# Mutating a minibinder against a head decoration protein

The starting design is a 66-residue minibinder that rests a strand and a helix against its target, the head decoration protein from Candidatus Woesebacteria bacterium GW2011_GWB1_39_12.

Starting design: MITITVNDDGTVTAELDDSVDPDDAYALLAELGDLQKYLSGTAEDPAEARRALQEEAEKVVARFNQ

Target: MARPVKGKWIVKQLPKTASVTFTNGDLVQMTSGYVATATAQSTENHGIILTAVTSGDSDFASATKVPVAVPAEPSAEFECTVTGTLATTSIGEGYDLSTAGLVNVAGTTYKVALCTGYISTAKGRFILSGNAAYTHKQ

Structure prediction before any mutation:
Amino acid sequence: MARPVKGKWIVKQLPKTASVTFTNGDLVQMTSGYVATATAQSTENHGIILTAVTSGDSDFASATKVPVAVPAEPSAEFECTVTGTLATTSIGEGYDLSTAGLVNVAGTTYKVALCTGYISTAKGRFILSGNAAYTHKQ
Amino acid sequence: MITITVNDDGTVTAELDDSVDPDDAYALLAELGDLQKYLSGTAEDPAEARRALQEEAEKVVARFNQ
């Protein structure tokens, strides 16, 4: 689960991919203009979804808008649960995202999340490095 | 401390200073999203939507800055 902790964040209402579930605090990307499940690379529009989407929702099958927190500056930090094991030596290292909407410490191919702090072996602080195309530019 | 700005496009920028509990910061941003959606759907024009959003968002932020 990701949670914004520092810096400037823009709250946007963005259309979701129809019939896809999301959990509160998932890291997400944009795919063809719709909020989609994160991938290891997530090169398009990194953000944190601010609601859950379940198959029981009346608008589940519709591309209705959902709120997303998007970094408004390169230094905006979020706290996130990780898959794998974080260490103090992880500070300064880049990691991939996972389809569970978390930072994946075992994934170092695309390095879209840069670790800026250590909280525990299961949790760290991160910025979305370089590829956060979803950042509001104004 | 949390400060907010309503942008010209109707979005809201929140600035977090790292002193706020992460769960509270998340809840605040979610409330701002709900306000944004509600007020954009009920305002008579974009300028009124932004003014109403600024006013209501400041009330939410004041509660969290206590």

The binder's second strand pairs with the target through backbone hydrogen bonds, from V12, A14 and L16 to target V11, W9 and G7. In the following loop, D18 forms a salt bridge with target R125. The first helix then brings P22, D23, Y26 and L29 against the surface around target R3, P4 and L50, while G33 and K37 meet target Q13. All structures and binding effects here, however plausible, are computed rather than measured.

## 1. G33→L

What happens when G33, in the first helix, becomes leucine?

The mutant is predicted to bind worse than the starting design. The backbone hydrogen bond to target Q13 gives way to nonpolar contacts with target V11, L50 and P67. Although D18 gains a salt bridge to target K6, binder T13, L16 and L29 lose contact with target K8, W9 and P4, respectively. The added bulk may wedge the interface apart.

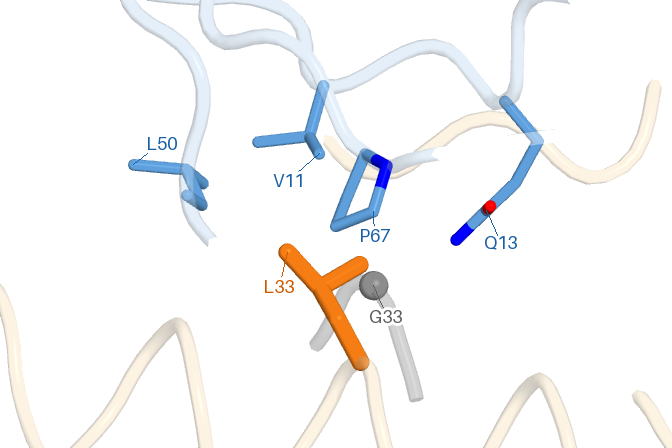
G33→L, with the old residue in gray, the new one in orange, and target V11, Q13, L50 and P67 in blue. In every panel, a dashed line is a polar contact in that particular model; the text counts only contacts that most of the models share.

## 2. G41→E

How does G41→E, late in the first helix, affect binding?

Predicted affinity increases. Neither residue keeps contact with the target, and K37 loses its hydrogen bond to the backbone of target K65, so the contacts do not explain the gain. Glutamate may steady the helix better than flexible glycine. This design becomes the parent sequence, on which further mutations are made.

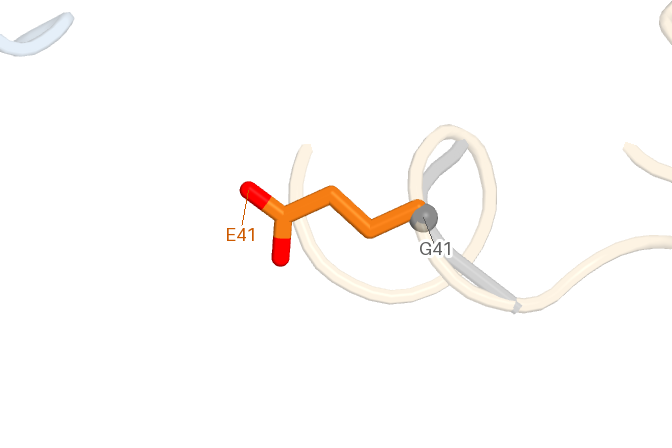
G41→E, with no target residue near enough to draw.

## 3. T42→I

What does T42→I do at the neighboring position?

Predicted binding stays about the same. Both the polar threonine and the nonpolar isoleucine lie off the interface, and the parent sequence keeps T42.

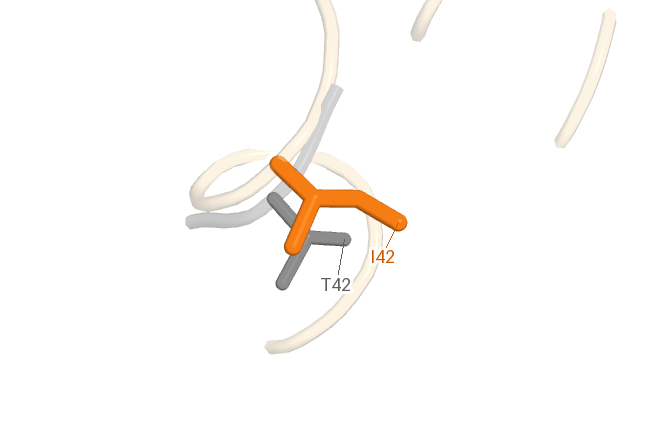
T42→I, with no target residue close enough to show.

## 4. A14→W, D23→F, K37→N

What follows from combining A14→W in the second strand with D23→F and K37→N in the first helix?

This is expected to be a much weaker binder, and it cannot be placed reliably on the target. In the parent sequence, A14 pairs with target W9, D23 forms a salt bridge with target R3, and K37 touches target Q13. Tryptophan may crowd the paired strands, and phenylalanine cannot keep a salt bridge, but the trial does not separate these effects.

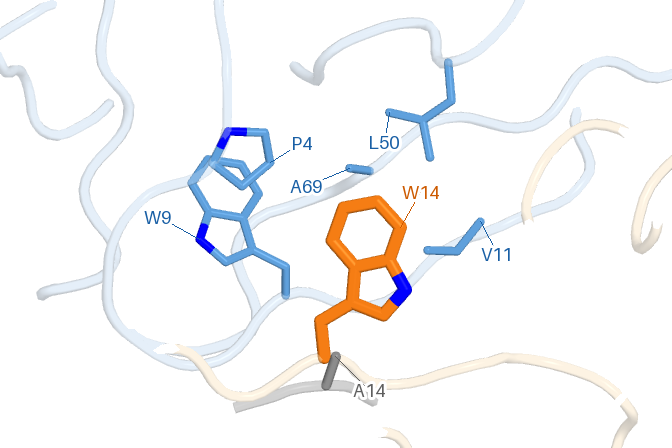
A14→W among target P4, W9, V11, L50 and A69.

## 5. A43→F, E56→R, V60→Q

How does the binder fare with A43→F in a loop and E56→R and V60→Q in the second helix?

Together they are predicted to improve binding, and all three join G41→E in the parent sequence. None of these positions holds a lasting contact with the target, before or after. However, A30 now meets target L50, and K37 regains its hydrogen bond to target K65. The first helix may be seated better, though no single mutation can take the credit.

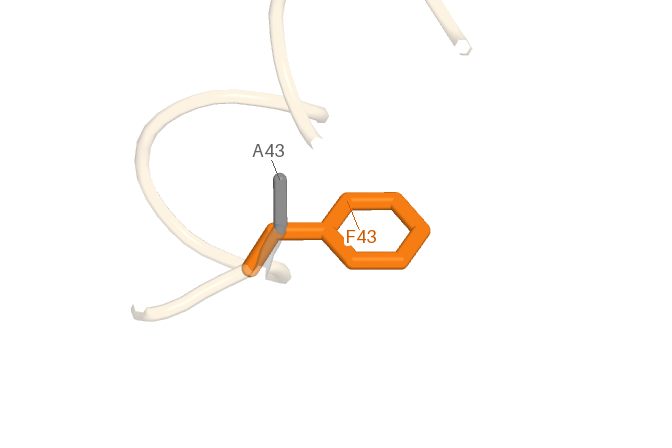
A43→F, with no target residue within drawing range.

## 6. L28→F, L39→Y, Q60→V

What if L28→F and L39→Y, in the first helix, accompany the reversal Q60→V?

Predicted affinity decreases sharply. These positions remain off the interface, yet the contacts gained by A30 and K37 in trial 5 disappear, while Q36 comes against target Q13. The substitutions may disturb the binder's own packing; the contacts alone hardly explain so large a loss.

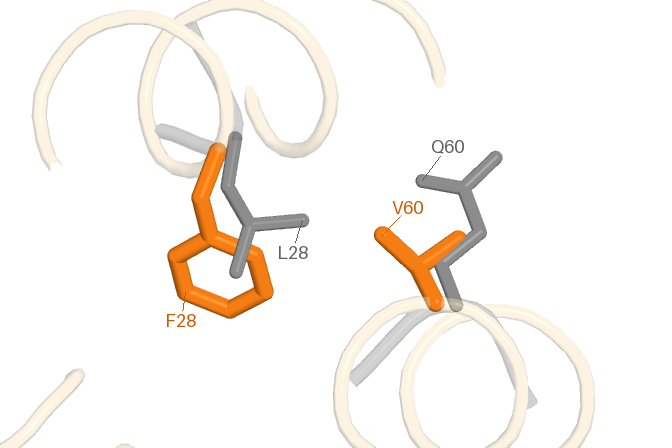
L28→F and Q60→V, with no target residue near enough to draw.

## 7. T13→W, P22→Q, Y26→W

What is the effect of T13→W in the second strand with P22→Q and Y26→W in the first helix?

The set is predicted to destabilize the complex greatly, leaving no trustworthy bound arrangement. Previously, T13 touches target K8, and P22 sits against target R3, V5 and E79. Y26 lies against target R3 and L50 and hydrogen-bonds to target N24 and the backbone of target G25 and I49. Tryptophan lacks tyrosine's hydroxyl and probably cannot reproduce that network, although the other mutations may contribute.

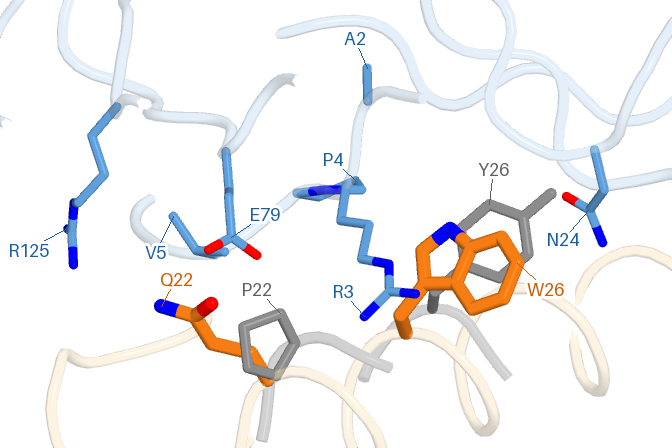
Y26→W and P22→Q near target R3, P4, V5, N24 and E79.

## 8. D18→M

Does D18→M, in the loop after the second strand, alter binding?

Predicted affinity is essentially unchanged. The salt bridge to target R125 and the backbone hydrogen bond to target V5 go, but methionine lies against target V5, K6 and R125. That packing may offset the lost polar bonds. The parent sequence retains D18.

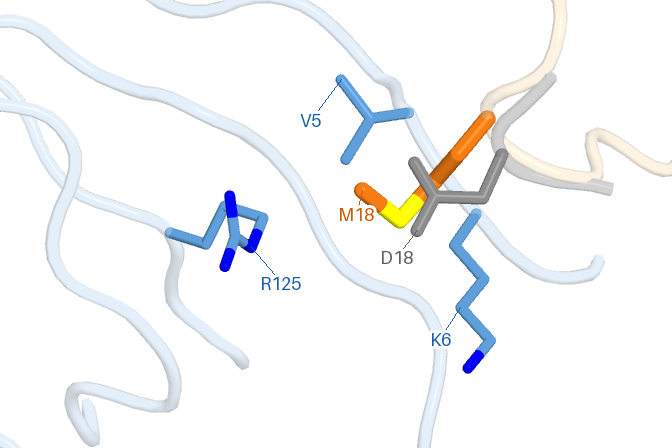
D18→M beside target V5, K6 and R125.

## 9. V12→L

How does the second strand respond to V12→L?

The mutant is predicted to bind about as well, and is not carried forward. Leucine keeps the backbone hydrogen bond to target V11 and adds packing there, while Q36 gains a hydrogen bond to target Q13. Meanwhile L16 loses target W9 and L29 loses target V11, so gains and losses may cancel.

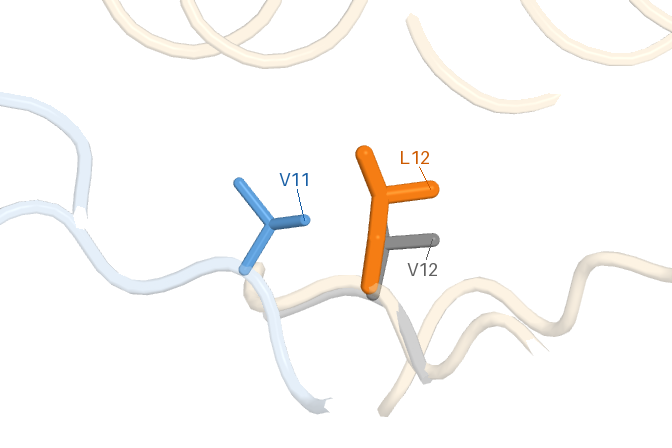
V12→L next to target V11.

## 10. L16→I

What does L16→I do farther along that strand?

It leaves predicted binding much as it was, so L16 stays. Isoleucine touches the same target residues, P4, V5, K6 and W9, and keeps the backbone bond to target G7, although D18 loses its bond to target V5. The site appears to accept either branching pattern at this size.

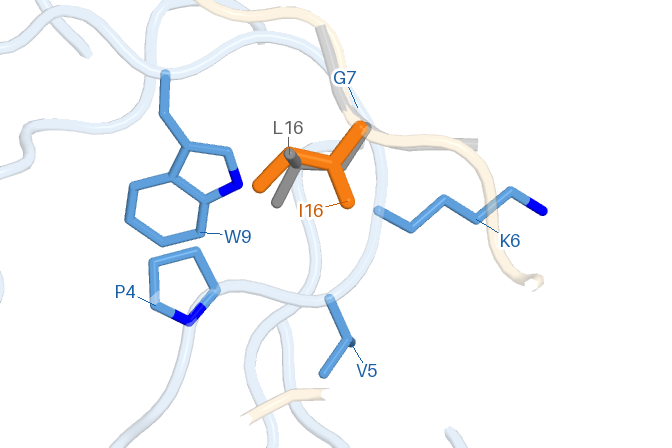
L16→I with target P4, V5, K6, G7 and W9.

## 11. K37→R

What comes of K37→R in the first helix?

No real change in affinity is predicted, and the mutation is not kept. Arginine, long and positive like lysine, preserves both the contact with target Q13 and the hydrogen bond to the backbone of target K65.

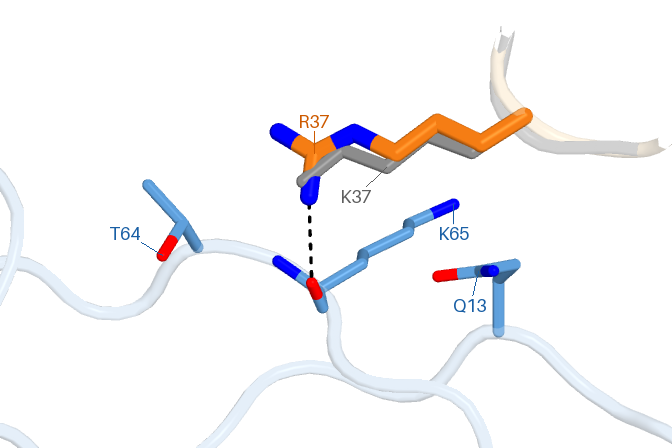
K37→R near target Q13, T64 and K65.

## 12. K37→I

How does the nonpolar substitution K37→I compare with the parent sequence?

It is expected to be a similar binder, and K37 remains. Isoleucine touches target Q13 and V66 but gives up the hydrogen bond to target K65. Target Q13 now hydrogen-bonds with binder Q36 instead of G33. A positive charge at position 37 thus seems dispensable.

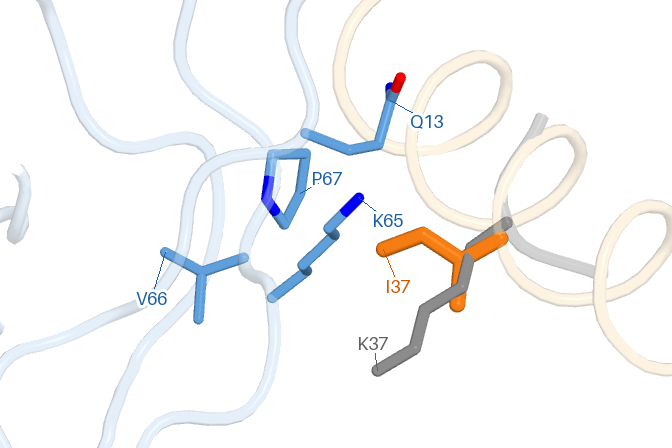
K37→I beside target Q13, K65, V66 and P67.

## 13. L29→G

What happens with L29→G, in the middle of the first helix?

The mutation is predicted to impair binding. Leucine fills the space between target P4, V11 and L50, whereas glycine only grazes the latter two. Binder L16 and A30 also lose contact with target W9 and L50, and D18 loses its backbone bond to target V5. Glycine probably leaves a hydrophobic gap and may loosen the helix.

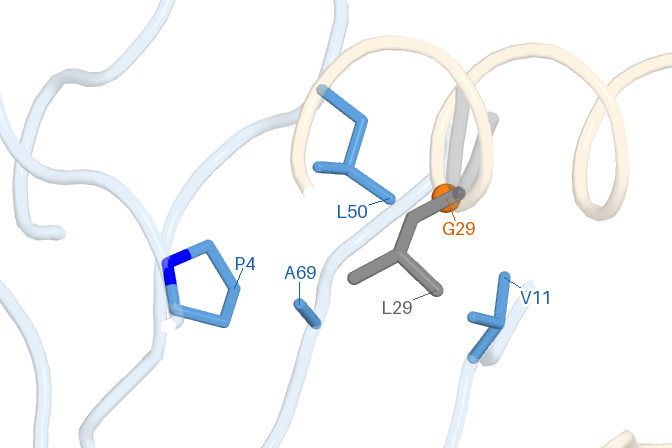
L29→G with target P4, V11, L50 and A69.

## 14. L16→F, D18→K, A30→L

How do L16→F, D18→K and A30→L act together across strand, loop and helix?

The design is predicted to bind far worse. F16 keeps its backbone pairing but loses target P4, K18 only brushes target V5 and K6, and L30 touches target L50 as alanine does. The loop rearranges, with S19 bonding to target R125 and V20 to target V5, and K37 slips from target Q13. Replacing an acid with a positive charge near target R125 is a plausible cause, as is the added bulk elsewhere, but neither is isolated.

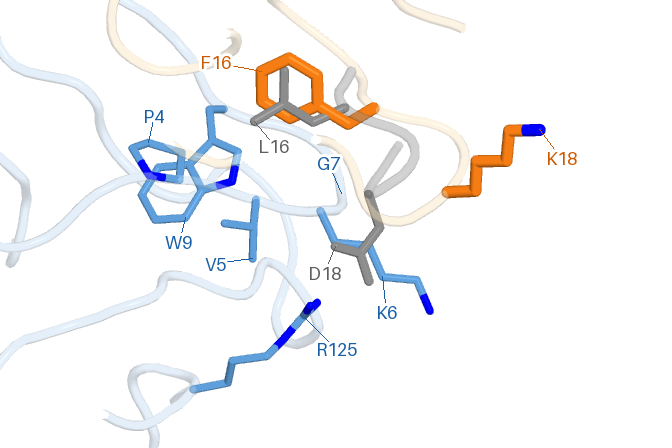
L16→F and D18→K near target P4, V5, K6, W9 and R125.

## 15. L16→V, D23→G, G33→D

What results from L16→V in the second strand plus D23→G and G33→D in the first helix?

Predicted affinity decreases steeply, and the binder's position becomes too uncertain to assign contacts. Valine may underfill the site by target P4 and W9, glycine cannot form the salt bridge to target R3, and aspartate adds bulk and charge near target V11 and L50. Any of these could contribute.

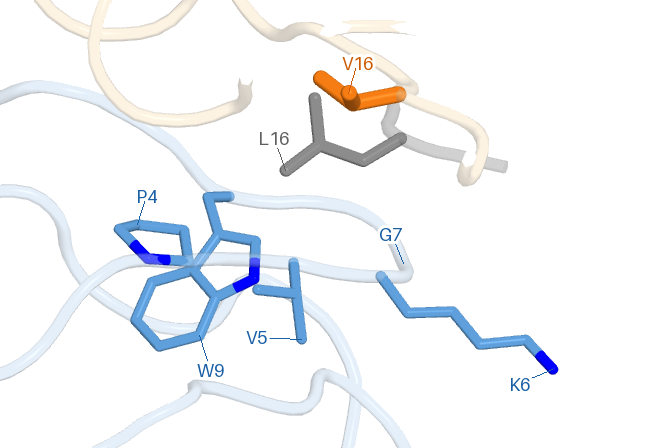
L16→V with target P4, V5, K6, G7 and W9.

## 16. D23→E

Does D23→E, early in the first helix, make a difference?

The complex is predicted to be about as stable, so D23 stays. The longer glutamate keeps the salt bridge to target R3 and also lies against it, suggesting that either acid serves.

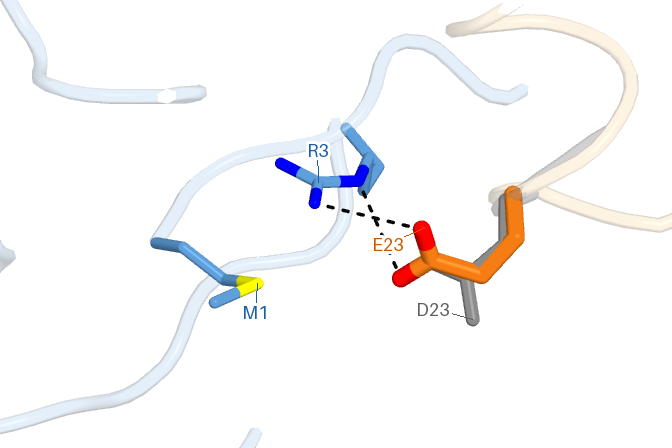
D23→E near target M1 and R3.

## 17. T13→V, A14→W, D23→W

What do T13→V and A14→W in the second strand do alongside D23→W in the first helix?

They are predicted to impair binding severely, and no dependable placement emerges. The original residues engage target K8, W9 and R3, respectively. As in trial 4, tryptophan at position 14 comes with loss of the acid at 23, so strand crowding and a missing salt bridge remain inseparable explanations.

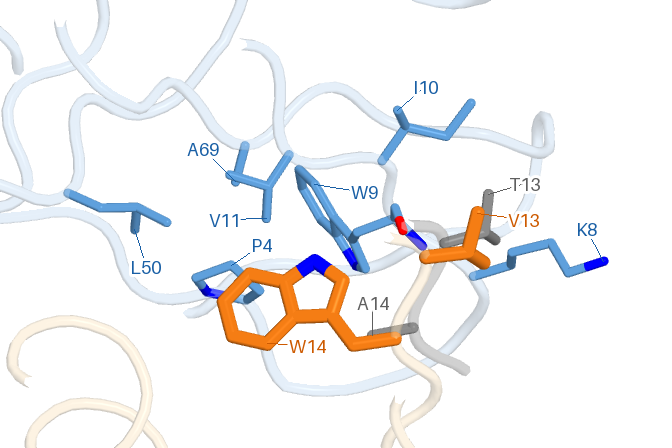
A14→W and T13→V among target P4, K8, W9, I10, V11 and L50.

## 18. G33→I

How does the first helix take G33→I?

The mutant is expected to be a weaker binder. Isoleucine reaches target V11 and P67, but the backbone bond to target Q13 goes, and L16, L29 and A30 part from target W9, P4 and L50, respectively. Trial 12 loses the same hydrogen bond with little predicted effect, so crowding is the likelier cause, as with leucine.

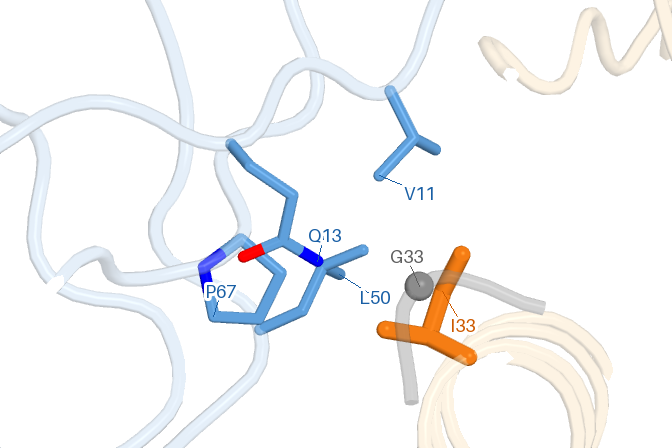
G33→I with target V11, Q13, L50 and P67.

## The final design

The best design comes from trial 5. It carries G41→E, A43→F, E56→R and V60→Q and is predicted to bind better than the starting design, with a confidently modelled interface.

Final sequence: MITITVNDDGTVTAELDDSVDPDDAYALLAELGDLQKYLSETFEDPAEARRALQERAEKQVARFNQ

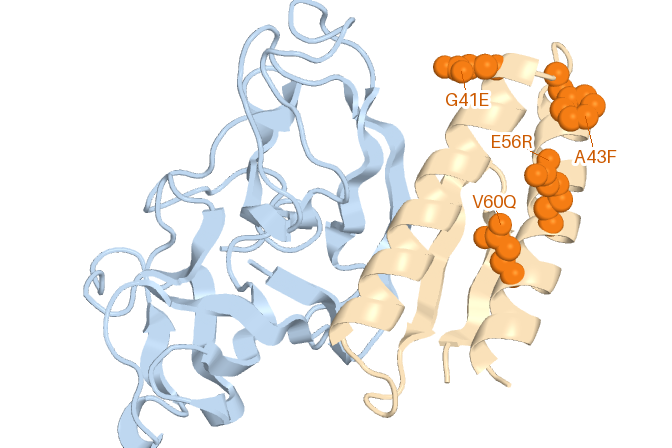
The final complex, with the target in pale blue, the binder in pale orange, and side chains that differ from the start as orange spheres.

## What does this target want from a binder?

The predictions favor a strand that pairs with the target backbone through binder positions 12, 14 and 16, beside a closely seated helix. They favor leucine or isoleucine at 16, leucine at 29 against target P4, V11 and L50, and glycine at 33. A small residue at 14, P22, an acid at 23 facing target R3, and the hydrogen-bonding Y26 also look worth keeping, though the evidence against removing them comes from combined mutations.

There is more freedom at 12 (valine or leucine), 18 (aspartate or methionine) and 37 (lysine, arginine or isoleucine). The predictions argue against bulk at 33 or an empty space at 29 and, less certainly, against tryptophan at 14, lysine at 18 or aromatic rings at 28 and 39. All predicted gains come from outside the interface, which favors keeping the contact residues and tuning the scaffold behind them.